Side-chain changes in a minibinder against an archaeal reactive intermediate/imine deaminase

Target, the deaminase or one domain of it: MFEKRAVDLGGLRLAPYSPCITVGNHIWVAGQIGTDGGDSLKEQTSTALQKIDDLLSEAGSSKSDLVKVTVLLVDMSDFSEFNSIYGSWLEGTVLPARAAYAVKELPGGAKVEIVAEAFLGSGKR

Starting binder, 67 residues: SYSDAEIKAMLSAMELEDAIAWLKRTKDRGKLEQYRSVLESMAAGTNDPRVKLALELAIEAASELLS

Modelled complex:
């Protein structure tokens, strides 16, 4: 029997959702935006990825355990710059499955939102 | 500009820090008043005490910006 557990860094949310959920070794991270990090795609991507790092670490995992990443962009012309930052962030890992696509808009006027799933311990070699 | 429903949907996807950053970036006072009004409606509509606290803190931040 695997208990569903919320993983939380003590933040407050404006609606009823958990920032991260674990069931056994499976980890789901809610979509992360990085508008608090700045206005540029680079700042927002780096900040959203750091939030994912922090949630995974709190769950006892790391980015090497990522199995699936979904990238939501307001403008696909940003995809090349996103890829450069994302690729450097995952350097040395077995890369997760990925979807990337455009959306009409994102919360807070964000340029990017990143949704992630991990499986604890899967990044070991 | 966003409808009230769109504003509610956007705020519902945010943590408090992101919402405060959005409020601080909002220069148009009419938009900021609309955002506060939506936050007030959301606070009235929730039974979750932690969500209600977050919404009240966001309302206070919006009110300070409008003062």
């Amino acid at each position: 029997m695997f208990e569903k557990r919320a993983v939380d860094l003590g933040g407050l949310r404006l609606a009823p959702y958990s920032p991260c959920i674990t069931v056994g070794n499976h980890i789901w991270v809610a979509g992360q935006i990085g508008t608090d990090g700045g206005d540029s795609l680079k700042e927002q991507t780096s900040t959203a990825l750091q939030k994912i790092d922090d949630l995974l670490s709190e769950a006892g995992s790391s980015k090497s355990d990522l199995v699936k990443v979904t990238v939501l962009l307001v403008d696909m012309s940003d995809f090349s710059e996103f890829n450069s930052i994302y690729g450097s962030w995952l350097e040395g890992t077995v890369l997760p499955a990925r979807a990337a696509y455009a959306v009409k808009e994102l919360p807070g006027g964000a340029k990017v939102e990143i949704v992630a799933e991990a499986f604890l311990g899967s990044g070991k070699r | 500009s966003y409808s009230d429903a769109e504003i509610k949907a956007m705020l519902s996807a945010m943590e408090l820090e992101d919402a405060i950053a959005w409020l601080k970036r909002t220069k148009d006072r009419g938009k900021l008043e609309q955002y506060r009004s939506v936050l007030e409606s959301m606070a009235a509509g929730t039974n979750d005490p932690r969500v209600k606290l977050a919404l009240e803190l966001a309302i206070e931040a919006a009110s300070e910006l409008l003062s």

The site consists mostly of target loops. One stretch, Gly11 to Ala15, presents Leu12 and Leu14 to the binder's second and fourth helices and the end of its first. Another, Glu105 to Gly108, lies against the first two helices. Nearby, target Ile33 sits beside the charged pair Asp36 and Lys51. All structures and effects on binding described here come from computation, not measurement. Each variant is made from, and compared with, the current lead, which is initially the starting binder.

Variant 1. Three binder residues change together: Ser12 to Arg, Ala13 to Leu and Met14 to Asn. Ser12 grazes target Ala15 and Tyr17, and Ala13 rests on target Pro107. Met14, in the loop after the first helix, lies against target Pro107 and Gly108 and forms a backbone hydrogen bond with target Leu14. The combination is predicted to impair binding and is dropped. No reliable bound arrangement emerges. Added bulk or the loss of a nonpolar side chain could be responsible, but the effects cannot be separated.

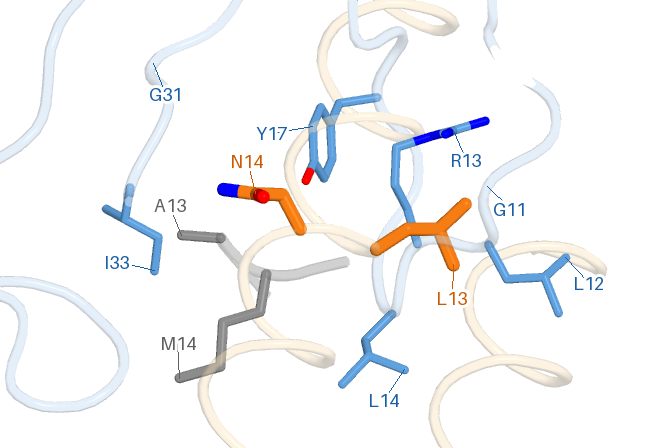
Binder Met14 to Asn and Ala13 to Leu, overlaid on the earlier pose near target Leu12, Leu14 and Tyr17, with old side chains gray, new ones orange and target residues blue. Throughout, dashed lines are the polar contacts of just the one model drawn; the text follows the consensus of the predictions, so the two can differ.

Variant 2. Binder Tyr2, which lies against target Glu105 near the binder's N terminus, changes to Phe. Predicted affinity is about the same, and Tyr stays. The hydroxyl may matter little at this stage, although the variant's placement on the target is too uncertain to support a firm conclusion.

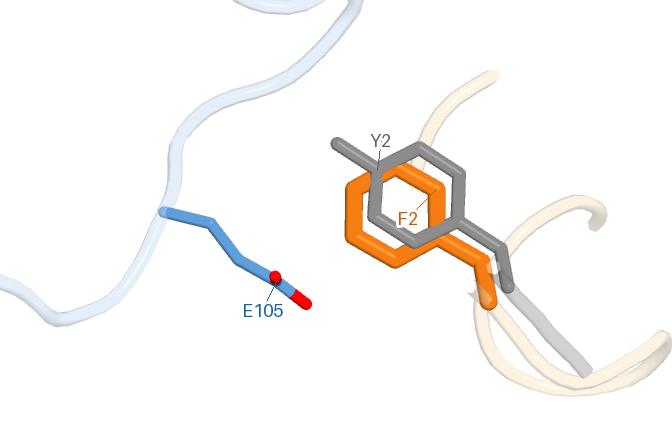
Binder Tyr2 to Phe, beside target Glu105.

Variant 3. The binder changes are Leu11 to Phe, Asp18 to Glu and Arg50 to Asp. Leu11, in the first helix, touches target Leu14. Asp18, in the second, contacts target Ile33 and forms a salt bridge with Lys51, close to the like charge of Asp36. Arg50, in the fourth, hydrogen-bonds to the backbone of target Gly11 near Arg13. This variant is predicted to bind more tightly and becomes the current lead. Phe11 and Glu18 keep their predecessors' partners, while Asp50 has no lasting contact. Binder Met10, Glu15 and Ala21 gain contacts with target Glu105, Leu12 and Asp36, respectively. The binder may seat more closely, but this comparison cannot credit any one change.

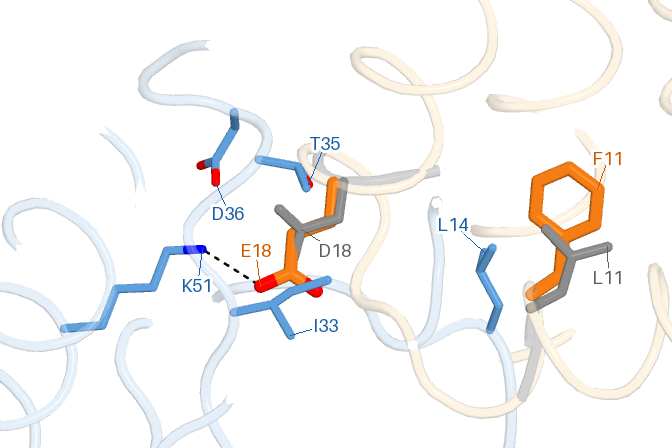
Binder Asp18 to Glu and Leu11 to Phe, with target Leu14, Ile33, Asp36 and Lys51.

Variant 4. Binder Glu18, which touches target Ile33 and pairs with Lys51, changes to Leu. Predicted affinity decreases sharply, so Glu is retained. The complex has no dependable model. Leu could suit Ile33, but it cannot form the salt bridge and would put a hydrocarbon beside two charged groups.

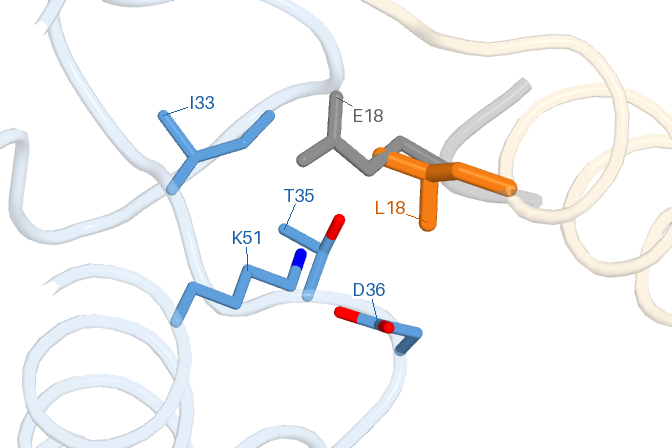
Binder Glu18 to Leu, near target Ile33, Asp36 and Lys51.

Variant 5. Binder Met14 changes to Asp at the loop position that covers target Pro107 and Gly108. The change is predicted to destabilize the complex severely and is discarded. The binder's position becomes uncertain. A short, charged side chain is probably costly to bury against a proline ring and a glycine, neither of which can offset its charge.

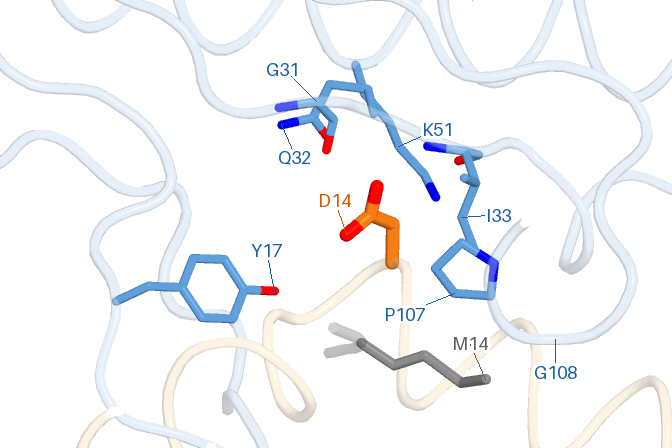
Binder Met14 to Asp, overlaid on the earlier pose near target Tyr17, Ile33, Pro107 and Gly108.

Variant 6. Binder Met14, with the same contacts to target Pro107, Gly108 and Leu14, changes to Leu. This is predicted to boost binding, and the variant becomes the current lead. The new leucine preserves both the packing and the backbone hydrogen bond. Binder Tyr2 now touches and hydrogen-bonds to target Glu105, binder Glu6 no longer sits near that like charge, and binder Glu15 loses contact with target Leu12. Leu may supply the same nonpolar cover as Met with less flexibility to lose on binding.

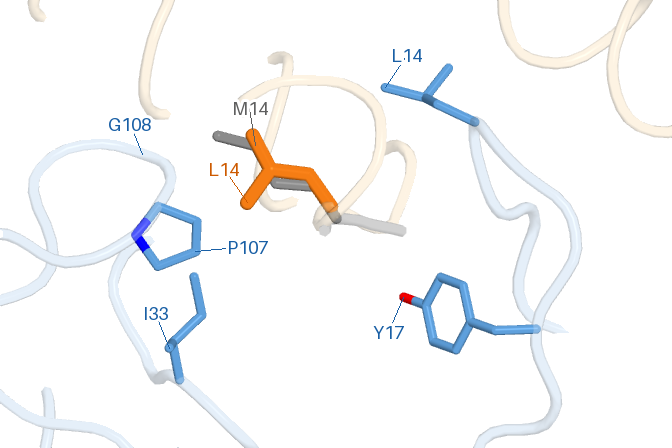
Binder Met14 to Leu, with target Leu14, Tyr17, Ile33, Pro107 and Gly108.

Variant 7. Asn replaces binder Glu18, the salt-bridge partner of target Lys51. The variant is predicted to bind much more weakly and is set aside. It yields no trustworthy pose. Asn is polar but shorter and neutral, which suggests that hydrogen-bonding ability alone is insufficient here.

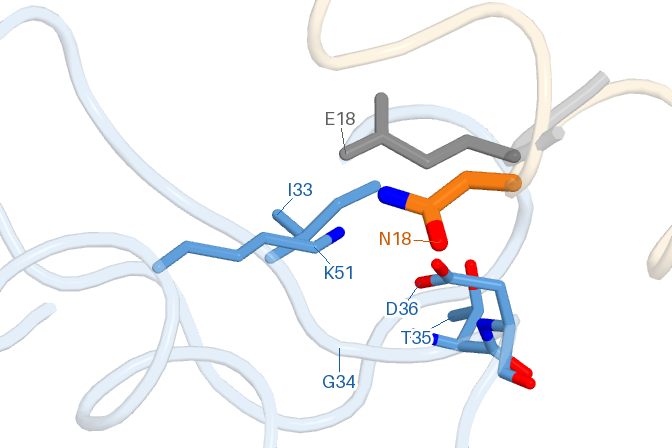
Binder Glu18 to Asn, overlaid on the earlier pose near target Ile33, Asp36 and Lys51.

Variant 8. Binder Ala54, which faces target Leu12 from the fourth helix, changes to Leu. Predicted affinity decreases greatly, and Ala stays. Leu54 still touches target Leu12, and binder Glu15 gains a contact with target Gly11. However, binder Phe11, Ala21 and Val51 lose their contacts with target Leu14, Asp36 and Ala15, respectively. The larger side chain probably acts as a wedge that shifts other parts of the interface.

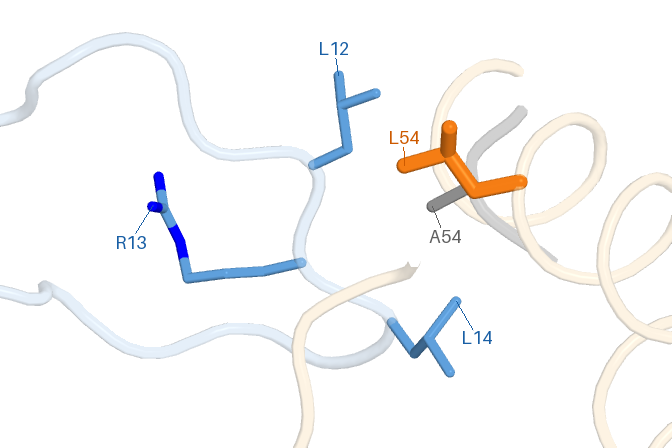
Binder Ala54 to Leu, beside target Leu12, Arg13 and Leu14.

Variant 9. Binder Glu18 changes to Gly, removing the side chain that meets target Ile33 and Lys51. This is predicted to diminish binding strongly and is not kept. No clear binding mode remains. Gly offers neither charge nor side-chain packing, and it may also loosen the second helix.

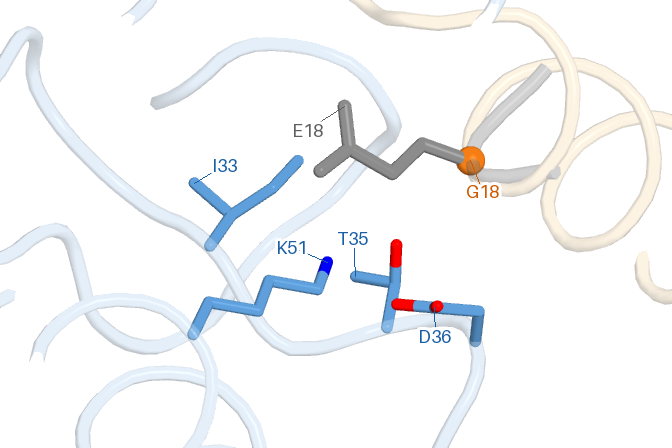
Binder Glu18 to Gly, overlaid on the earlier pose near target Ile33, Asp36 and Lys51.

Variant 10. Binder Glu15, a loop residue lying against target Arg13, changes to Asp. Predicted binding is essentially unchanged, and the current lead keeps Glu. Asp15 also touches Arg13, so either length of acidic side chain appears to serve.

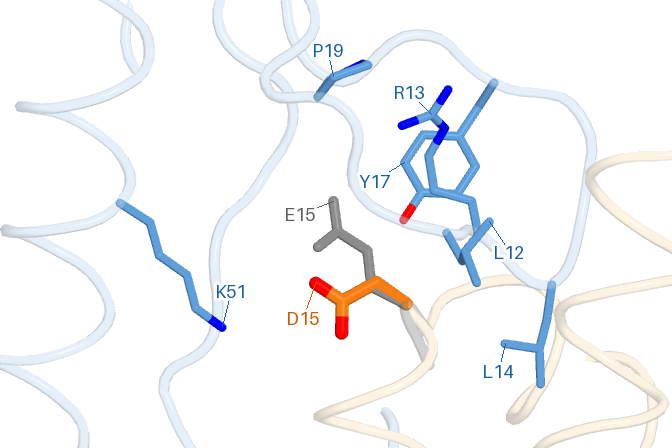
Binder Glu15 to Asp, near target Leu12, Arg13 and Leu14.

Variant 11. Binder Arg25, in the second helix, changes to Lys. Here the arginine forms a salt bridge with target Asp39 and a hydrogen bond to the Gly108 backbone. The change has no appreciable effect on predicted affinity, and Arg stays. Lys25 only brushes target Asp39, Gly108 and Gly109, suggesting that the arginine's bonds contribute little net stability.

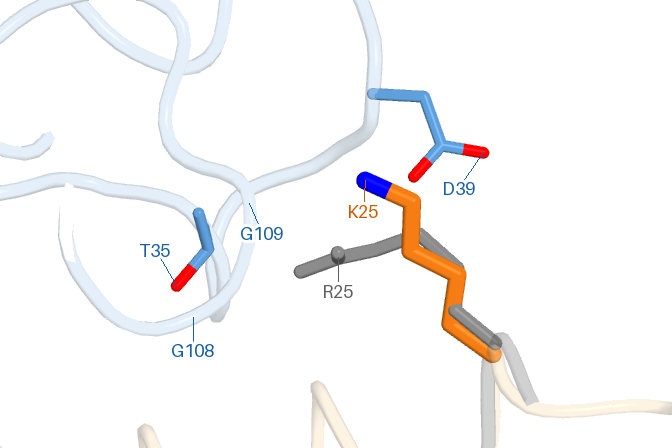
Binder Arg25 to Lys, with target Thr35, Asp39, Gly108 and Gly109.

Variant 12. Phe replaces binder Glu18, next to target Ile33, Asp36 and Lys51. A large destabilization of the complex is predicted, and the change is rejected. The binder cannot be placed with confidence. The ring removes the acidic partner of Lys51 and may also be too bulky for the space.

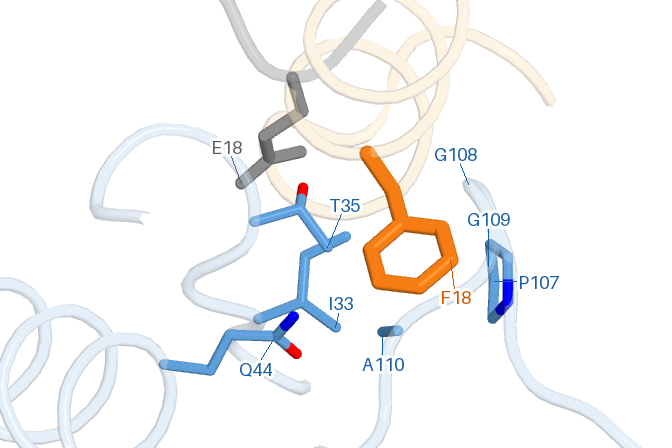
Binder Glu18 to Phe, overlaid on the earlier pose near target Ile33, Thr35, Pro107 and Gly108.

Variant 13. Binder Met10, in the first helix and now only lightly touching target Leu106 and Pro107, changes to Gln. The change is predicted to improve binding and is carried forward. Gln10 rests on Pro107 and hydrogen-bonds to the backbone of target Gly108, although binder Tyr2 loses its packing against target Glu105. The likely benefit is that an amide can engage the loop's exposed backbone in a way Met cannot.

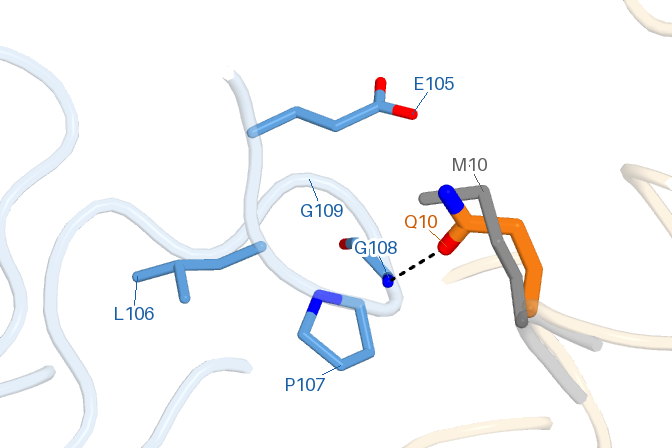
Binder Met10 to Gln, beside the target loop from Glu105 to Gly109.

Variant 14. Binder Asp50, at the fringe of target Leu12 and Arg13, changes back to Arg. Predicted affinity increases, making this the current lead. Arg50 is similarly marginal in its contacts, but binder Leu53 now meets target Leu12. The direct contacts do not explain the gain, which may reflect Arg suiting the fourth helix better than Asp. The result also suggests that Asp50 was not the helpful part of variant 3.

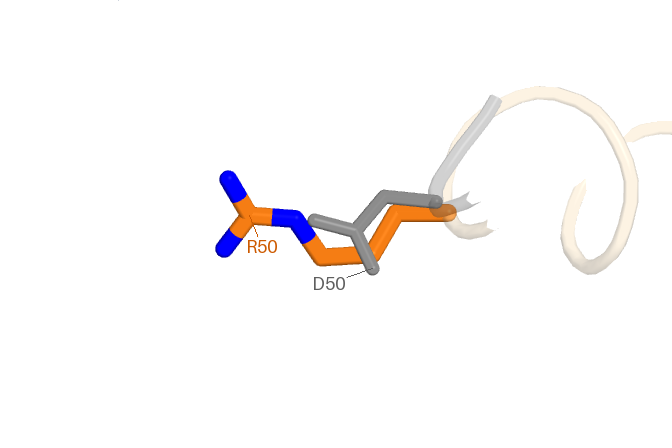
Binder Asp50 to Arg, with no target residue near enough to be drawn.

Variant 15. Two binder changes are combined, Gln10 to Asn and Val51 to Ile. Gln10 contacts target Pro107 and the Gly108 backbone, while Val51, in the fourth helix, touches target Leu14 and Ala15. The pair is predicted to stabilize the complex, and both are kept. Asn10 retains the hydrogen bond but gives up the Pro107 contact. Ile51 keeps both partners and also reaches target Pro16, and binder Arg50 settles against target Leu12. Broader nonpolar contact is a plausible cause, but neither change is tested alone.

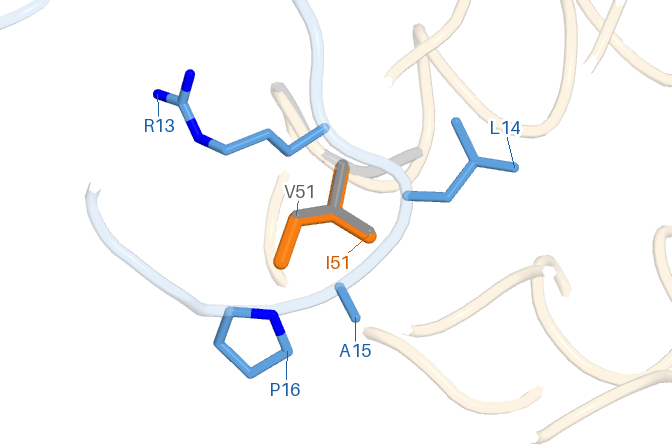
Binder Val51 to Ile, beside target Arg13, Leu14, Ala15 and Pro16.

Variant 16. Binder Leu16 changes to Met at the start of the second helix, where it lies against target Leu12 and shares a backbone hydrogen bond with it. The variant is predicted to bind far more weakly, so Leu stays. No convincing pose is obtained. Since Met is also nonpolar, the branched shape of Leu may be what holds the two backbones in register.

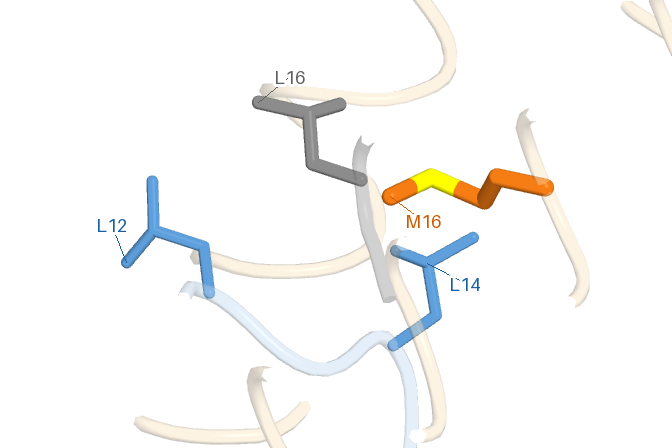
Binder Leu16 to Met, overlaid on the earlier pose near target Leu12 and Leu14.

Variant 17. Binder Glu18, still touching target Ile33 and paired with Lys51, changes back to Asp. This is predicted to impair binding, and Glu is retained. Asp18 keeps both interactions and adds packing on target Asp36 and hydrogen bonds to the Thr35 side chain and the Thr35 and Asp36 backbone. Binder Ala21 loses its contact with Asp36. The added bonds do not account for the decline; the shorter side chain may hold its charge less favorably against Asp36.

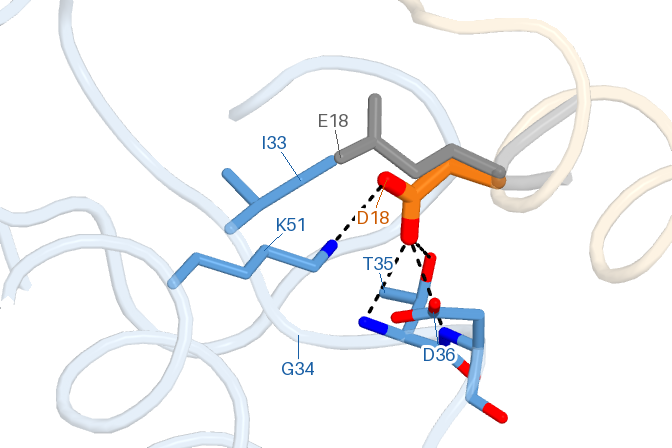
Binder Glu18 to Asp, with target Ile33, Thr35, Asp36 and Lys51.

Variant 18. Binder Arg25 changes to Asn. In the current lead, the arginine lies against target Thr35 and Asp39, forms a salt bridge with Asp39, and hydrogen-bonds to the backbone of Thr35 and Gly38. Predicted affinity holds roughly steady, and Arg stays. Asn25 makes only a hydrogen bond to Asp39. As with Lys, the lost interactions seem dispensable, perhaps because water can replace them.

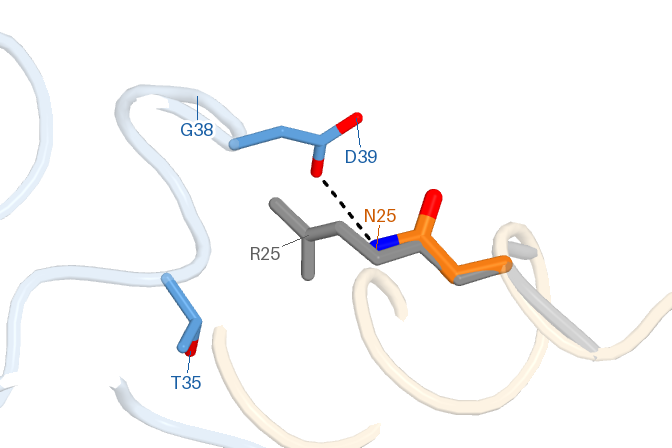
Binder Arg25 to Asn, with target Thr35, Gly38 and Asp39.

The best design overall is variant 15, which has a confidently modelled interface and is predicted to bind far more tightly than the starting binder. It carries Met10 to Asn, Leu11 to Phe, Met14 to Leu, Asp18 to Glu and Val51 to Ile.

Final binder: SYSDAEIKANFSALELEEAIAWLKRTKDRGKLEQYRSVLESMAAGTNDPRIKLALELAIEAASELLS

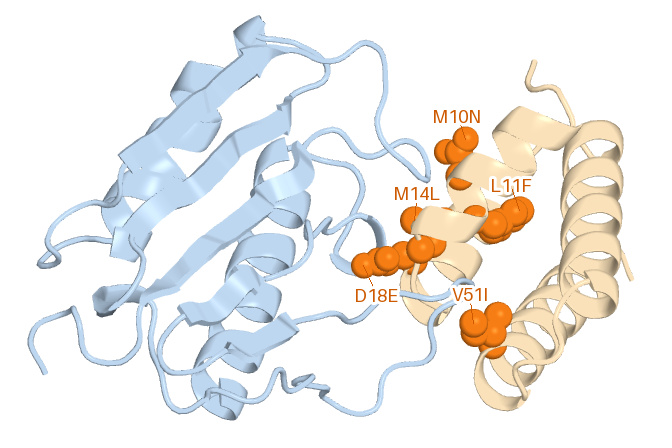
The final complex, with the target pale blue, the binder pale orange and side chains that differ from the start as orange spheres.

For this target, the predictions favor closely fitted nonpolar side chains around target Leu12, Leu14 and Pro107. That means Leu at binder positions 14 and 16 and the small Ala at 54. Binder Phe11 and Ile51 suit the same surface, though each was introduced alongside other changes. The preferred polar contacts are Glu at binder position 18, pairing with target Lys51, and an amide at position 10, bonding to the target Gly108 backbone. Arg is favored over Asp at binder position 50, while positions 15 and 25 tolerate the polar alternatives tried. The binder changes with the largest predicted costs, and so the ones to avoid, are an uncharged residue at 18, Asp at 14, Met at 16 and added bulk at 54.